# Mutating a nanobody against an EexN family lipoprotein

The target is an EexN family lipoprotein from Gammaproteobacteria: MTVRTLTSIAVLVALASASACSNRRIYEASHQNRLQECEKLADSQRQTCKAEYSESYDEYRRRLEAEK

The starting nanobody, numbered sequentially along its chain: DVQLVESGGGSVQAGGSLRLSCAASGKVLALYAMGWFRQAPGKEREGVAAGRRSGGITYYADSVKGRFTVSLDNAENTVYLQMNSLKPEDTALYYCAARREPAPFPFAEEKFNYWGQGTQVTVSS

Co-folded model of the target and the binder:
């Protein structure tokens, strides 16, 4: 393998890794914002609100992959 | 791609009980939550009870807490609504519904992707 080939593979791996981290970060930030908004609700509603945003990114990905 | 079929509706006297069932078929593994809405004549449709497919998490409208119990059987892809201590104001057409995503609140109707045709519940005084 040439230096260009190794460099290209490393760049592709880095870009794929950055994209996966970005999707995870966007998902987690969105859920964190929703969870913070849940804290503003009355006690009776807060638990229900928090439960809606309790699915981790990994669980979410597994659920979507299961339909393939 | 997902079909919902309700059953178990009927007529009972106040104080009675009924159990509704909703069988889901098709691409059910991606579903996030399933549950029940109801619509009385001349009123807007309202959320009643719902459950997440994972985590054992359930949600209830205040008007039915303590009287209704929702449960999910993931092996059978079926959601149940056990309705106890029924009142005339529970009279409505009950719809099964399912969604693939979290929602800003559990009964955000516009987030529910799939709907059954409804089963009538009538509670006489």
């Amino acid at each position: 393998m040439t230096v260009r080939t190794l460099t290209s593979i490393a760049v592709l791996v880095a870009l794929a890794s950055a994209s996966a981290c970005s999707n995870r970060r966007i998902y987690e930030a969105s859920h964190q914002n929703r969870l913070q908004e849940c804290e503003k609700l009355a006690d009776s509603q807060r638990q229900t609100c928090k439960a809606e945003y309790s699915e981790s990114y990994d669980e979410y990905r597994r659920r979507l992959e299961a339909e393939k | 791609d997902v079909q919902l079929v309700e059953s178990g509706g009927g007529s009972v006297q106040a104080g009675g009980s009924l159990r509704l069932s909703c069988a889901a078929s098709g691409k059910v593994l991606a579903l996030y939550a399933m549950g029940w809405f109801r619509q009385a004549p001349g009123k807007e449709r309202e959320g009643v009870a719902a459950g997440r497919r994972s985590g054992g998490i359930t949600y209830y409208a205040d008007s039915v807490k303590g009287r209704f119990t929702v449960s999910l059987d993931n092996a059978e892809n079926t959601v149940y609504l056990q309705m106890n201590s029924l009142k005339p104001e529970d009279t409505a057409l009950y719809y099964c519904a399912a969604r693939r995503e979290p929602a800003p609140f559990p009964f955000a109707e516009e987030k529910f992707n799939y709907w059954g045709q409804g089963t009538q519940v009538t509670v006489s005084s």

All structures and binding outcomes here are computed predictions, untested by experiment.

## R99L, A103G and A108P

In the nanobody's CDR3, Arg99 forms a salt bridge with target Glu52, the Ala103 backbone hydrogen-bonds to target Glu52 and Tyr53, and Ala108 has no steady contact. With all three mutated, predicted affinity decreases. The variant cannot be placed reliably, perhaps because leucine lacks the charge and glycine loosens the loop.

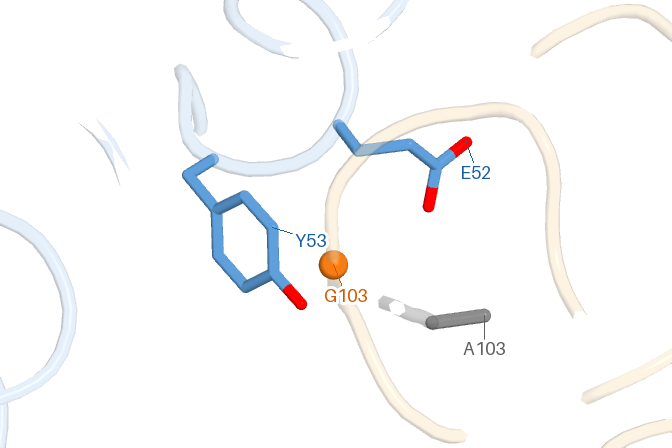
A103G near target Glu52 and Tyr53, overlaid on the parent's pose, with the old side chain gray, the new one orange and target residues blue. In every panel, a dashed line is a polar contact in that particular model; the description keeps to bonds found in a majority of the models.

## R100W and A103K

Both residues bind through their backbones, Arg100 to target Arg63 and Ala103 to target Glu52 and Tyr53. The predicted effect is negative. No dependable pose emerges; larger side chains may disturb the loop shape these bonds require.

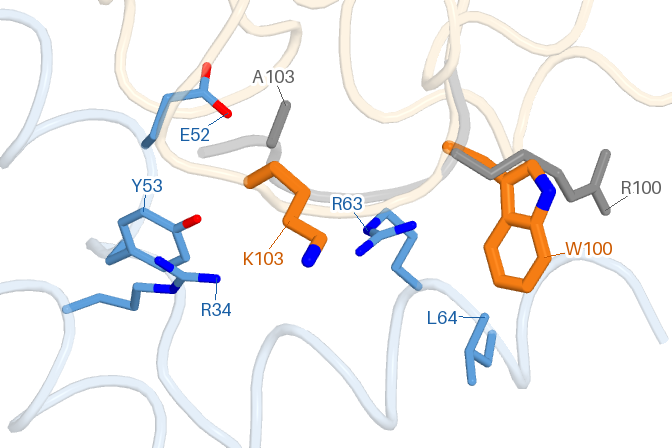
R100W and A103K overlaid on the parent's pose, near target Glu52, Tyr53 and Arg63.

## R52N and Y59F

In CDR2, Arg52 hydrogen-bonds to target Ser54 and the backbone of target Ala51. Tyr59 lies against target Thr48, Ala51 and Glu52, hydrogen-bonding to the last. The pair is predicted to impair binding and leaves the pose uncertain. Asparagine's shorter reach and phenylalanine's missing hydroxyl could each cost polar contacts.

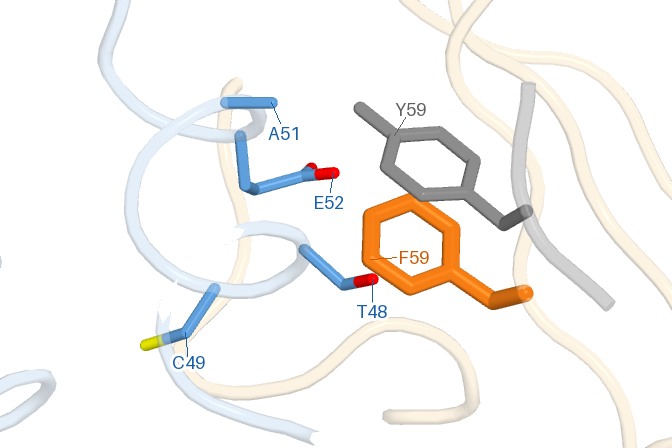
Y59F beside target Thr48, Ala51 and Glu52.

## I57L and Y59L

Ile57 rests on target Ala51, next to the patch that Tyr59 covers. With leucine at both CDR2 positions, predicted affinity is lower. The new contacts are unresolved, but leucine offers neither tyrosine's flat ring nor its hydrogen bond.

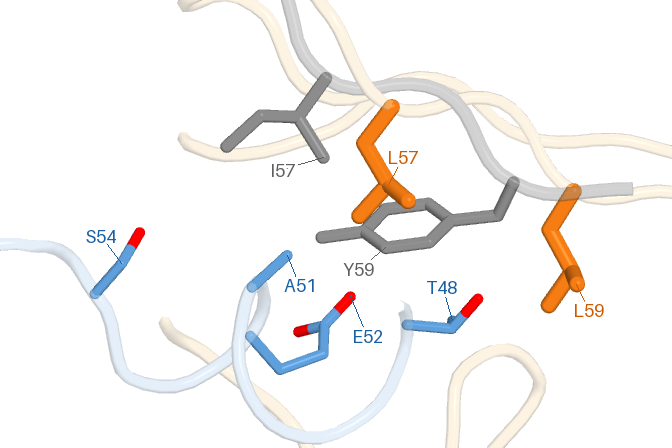
I57L and Y59L near target Thr48, Ala51 and Glu52.

## Y32S, Y59L and A103V

Tyr32 in CDR1 hydrogen-bonds to the backbone of target Glu52 and leans on target Glu55 and Arg63. Tyr59 and Ala103 also bond to that glutamate. Predicted affinity falls, and no clear binding mode is found. Removing both rings plausibly strips away too much contact surface. The starting design remains the parent sequence.

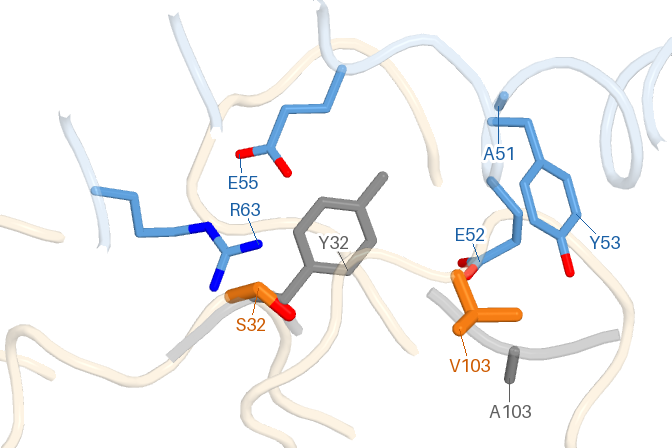
Y32S and A103V overlaid on the parent's pose, near target Glu52, Tyr53, Glu55 and Arg63.

## Y32F and P104M

Tyr32 bonds to the target's Glu52 backbone, while Pro104 in CDR3 only grazes target Tyr53. Predicted affinity increases greatly, and this variant becomes the parent sequence.

Phe32 gives up the hydrogen bond but sits against target Glu52, Glu55 and Arg63. Met104 reaches target Glu37, Leu41, Cys49 and Tyr53. Nanobody Pro102 and Pro106 gain contact with target Glu52, and Phe105 with target Leu41, although Ala103 loses its bond to target Tyr53. Flexible, nonpolar methionine probably fills space between the target's helices that proline leaves empty, but the two mutations' contributions cannot be separated.

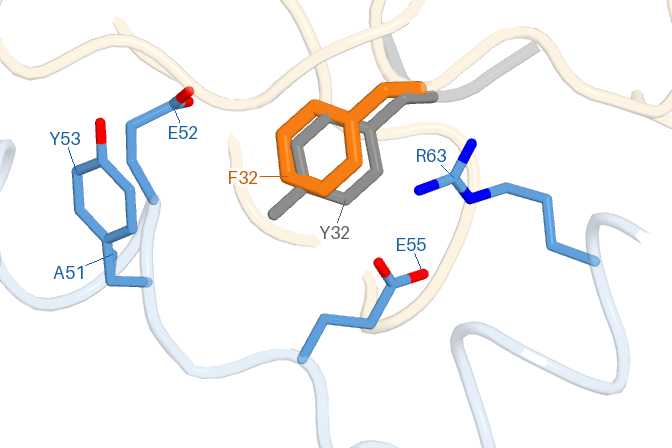
Y32F among target Glu52, Glu55 and Arg63.

## L29F and F32W

In CDR1, Leu29 touches target Ala66 and Glu67, with a backbone hydrogen bond to the latter, and Phe32 meets target Glu52, Glu55 and Arg63. Enlarging both is predicted to impair binding severely. The pose becomes unreliable, possibly because the extra bulk crowds the target surface.

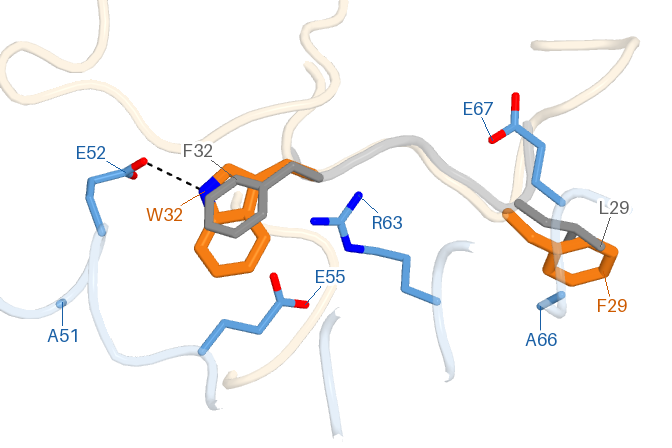
L29F and F32W near target Glu52, Glu55, Arg63, Ala66 and Glu67.

## R99D, R100N and P102K

Arg99 pairs with target Glu52, the Arg100 backbone bonds to target Arg63, and Pro102 nestles against target Glu52 and Tyr53. The predicted effect is strongly negative, with no settled pose. Aspartate would bring like charges together, and losing proline may relax the loop.

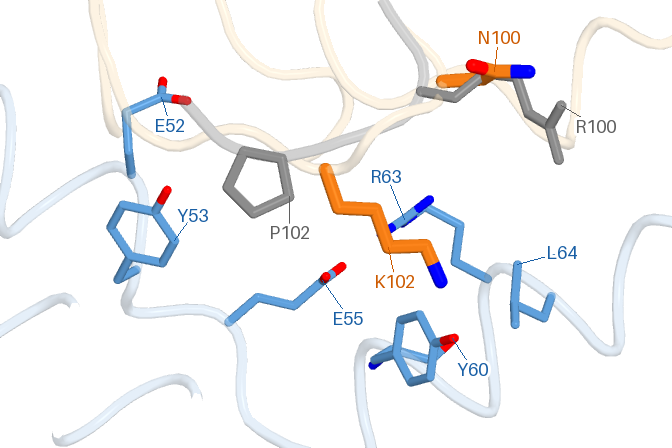
R100N and P102K overlaid on the parent's pose, near target Glu52, Tyr53 and Arg63.

## K27N and Y59F

Lys27 in CDR1 lies against target Glu67, while Tyr59 touches target Thr48 and hydrogen-bonds to target Glu52. Predicted affinity decreases. Asn27 adds a hydrogen bond to target Glu67, but the Ala30 backbone loses its own, and Phe59 keeps only target Thr48. The exchange suggests that tyrosine's hydroxyl matters, though K27N may share responsibility.

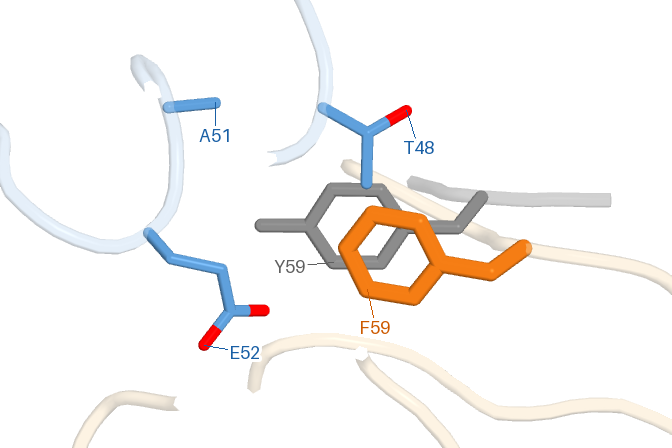
Y59F with target Thr48, Ala51 and Glu52.

## F105E and P106I

In CDR3, Phe105 contacts target Leu41, and Pro106 contacts target Thr48 and Glu52. Predicted affinity is much lower for this variant, whose placement is uncertain. A carboxylate is likely a poor partner for leucine; isoleucine's role is unclear.

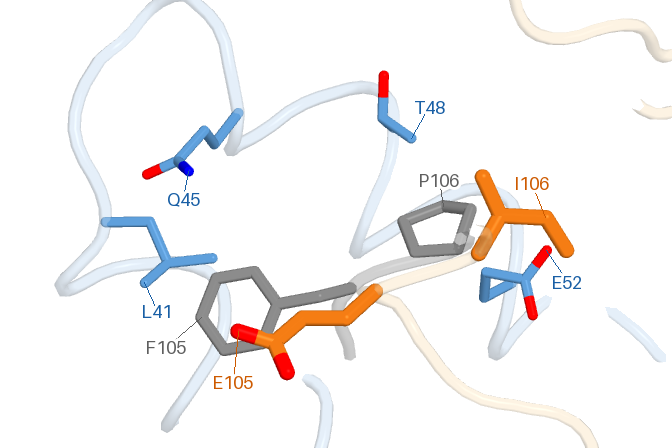
F105E and P106I overlaid near target Leu41, Gln45, Thr48 and Glu52.

## L31D, R99K and P106R

Leu31 in CDR1 brushes target Arg63, Arg99 pairs with target Glu52, and Pro106 sits against target Thr48 and Glu52. Predicted affinity drops steeply, and no trustworthy pose remains. Lysine keeps the charge but may miss arginine's geometry, and either of the other new charges could be disruptive.

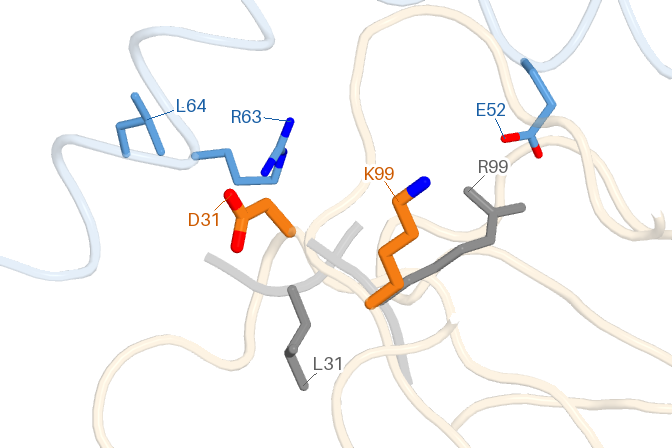
L31D and R99K overlaid on the parent's pose, near target Glu52, Arg63 and Leu64.

## S54H and P106V

Nanobody Ser54 in CDR2 has no persistent contact, whereas Pro106 touches target Thr48 and Glu52. The predicted effect is positive, and both mutations enter the parent sequence. Val106 keeps the same partners and His54 finds none, so their contacts do not explain the gain.

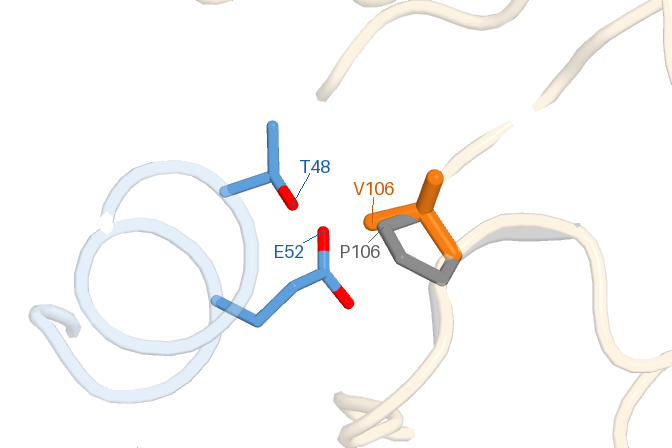
P106V beside target Thr48 and Glu52.

## R99N and A103K

Arg99 and Ala103 both engage target Glu52, through a salt bridge and a backbone hydrogen bond respectively. Predicted affinity decreases sharply, with no well-defined pose. A positive charge elsewhere in the loop apparently cannot stand in for Arg99, or lysine is too large at 103.

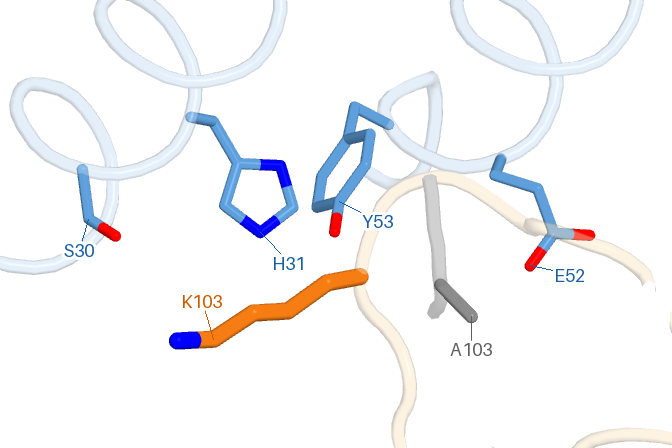
A103K overlaid on the parent's pose, near target His31, Glu52 and Tyr53.

## A33K, R99L and M104F

Ala33 in CDR1 makes no steady contact, and Arg99 pairs with target Glu52. In the present parent sequence, Met104 touches target Arg34, Glu37, Leu41, Cys49 and Tyr53. The combination is predicted to impair binding greatly.

Lys33 takes over the salt bridge as Leu99 disengages. Phe104 gains a backbone bond to target Tyr53 but loses packing against it and target Arg34, and Phe105 leaves target Leu41 and Gln45. The rigid ring may fit less well than methionine, and the relocated salt bridge may be a poor substitute.

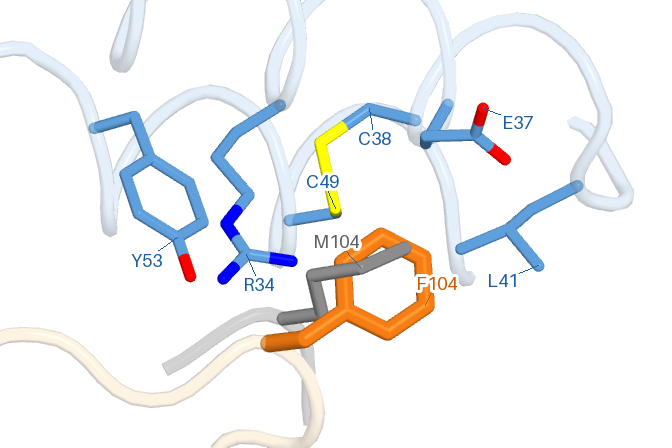
M104F among target Arg34, Glu37, Leu41, Cys49 and Tyr53.

## R52N, Y59F and R100T

Nanobody Arg52 bonds to target Ala51 and Ser54, Tyr59 to target Glu52, and the Arg100 backbone to target Arg63. The predicted effect is markedly negative.

Thr100 preserves the backbone bond. Asn52 switches to target Glu52 and nanobody His54 bonds to target Ser54, but Phe59 loses target Glu52 and Phe105 loses target Gln45. The new hydrogen bonds seem not to compensate for the lost contacts.

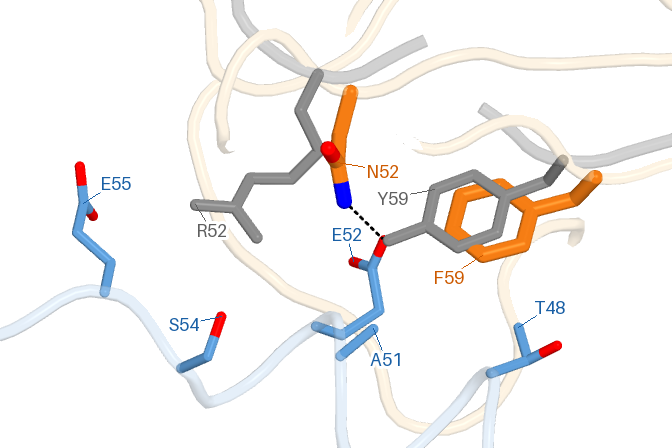
R52N and Y59F near target Thr48, Ala51, Glu52 and Ser54.

## G26T and P102G

Gly26 in CDR1 skims target Glu67, and Pro102 lies against target Glu52 and Tyr53. Predicted affinity is far lower, and the binding mode is unresolved. Glycine removes proline's contact surface and rigidity, while threonine may restrict the CDR1 backbone.

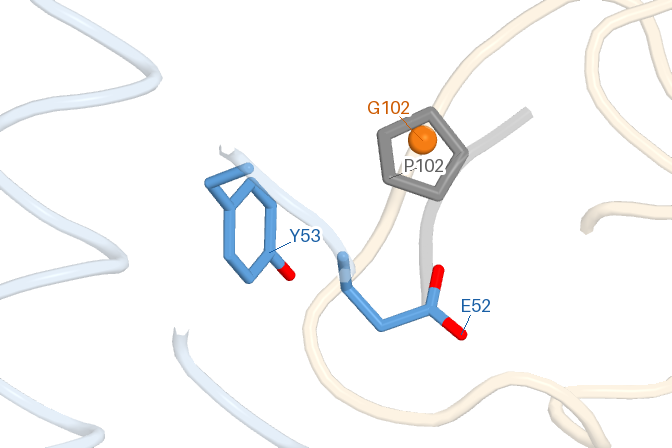
P102G beside target Glu52 and Tyr53.

## R99G and M104P

Arg99 supplies the salt bridge to target Glu52, and Met104 spans the patch around target Glu37, Cys49 and Tyr53. Predicted affinity decreases substantially. No convincing pose is found, consistent with removing both a charge pair and a broad packing contact.

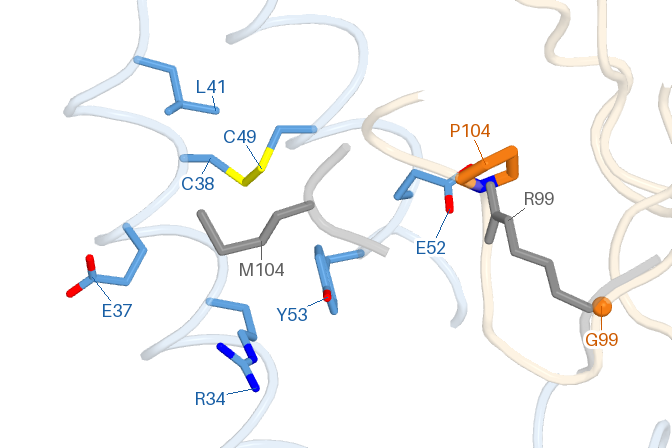
R99G and M104P overlaid on the parent's pose, near target Glu37, Leu41, Cys49, Glu52 and Tyr53.

## M34V, G55S and F105L

Met34 in CDR1 and Gly55 in CDR2 have no lasting target contacts, while Phe105 rests on target Leu41 and Gln45. The variant is predicted to improve binding, and all three mutations are kept.

Val34 and Ser55 stay out of contact, and Leu105 meets its partners only lightly. Elsewhere, Ala30 settles against target Arg63 and Leu64 and His54 against target Arg63, while Arg52 loses its bond to target Ser54. The benefit may come indirectly from a shift in the loops.

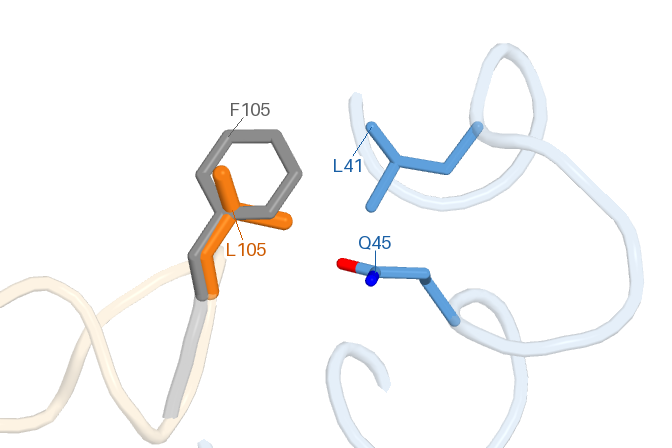
F105L near target Leu41 and Gln45.

## The resulting design and what the target favors

The best design carries Y32F, M34V, S54H, G55S, P104M, F105L and P106V. Its modelled interface is confident, and its predicted affinity is much higher than at the start.

Final sequence: DVQLVESGGGSVQAGGSLRLSCAASGKVLALFAVGWFRQAPGKEREGVAAGRRHSGITYYADSVKGRFTVSLDNAENTVYLQMNSLKPEDTALYYCAARREPAMLVFAEEKFNYWGQGTQVTVSS

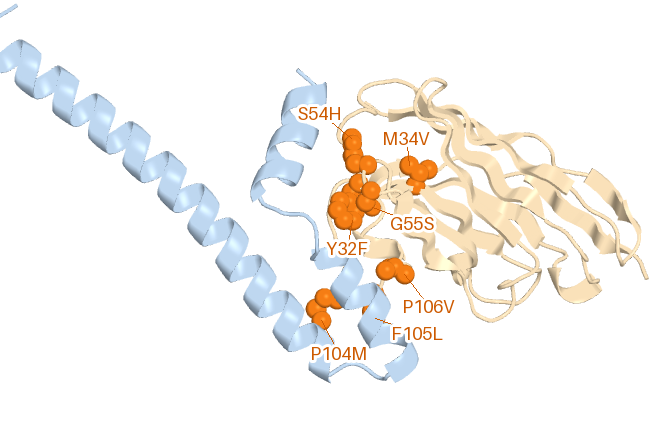
The whole final complex, with the target pale blue, the nanobody pale orange and mutated side chains as orange spheres.

The predictions favor surrounding target Glu52 with a salt bridge from Arg99, hydrogen bonds from Tyr59 and the Ala103 backbone, and packing from Phe32, Pro102 and Val106. They also favor a flexible, nonpolar methionine at nanobody position 104, against target Arg34, Glu37, Cys49 and Tyr53. On either side, Arg52 and Ile57 hold target Ala51, while the backbones of Leu29, Ala30 and Arg100 secure the helix bearing target Arg63 and Glu67.

Since mutations always come in groups, single-position preferences remain inferences. The predictions argue against replacing the nanobody's Arg99, Tyr59, Pro102 or Ala103, putting serine or tryptophan at 32, or adding charge at 105 or 106. They favor keeping the polar anchors and refining the nonpolar fit around them.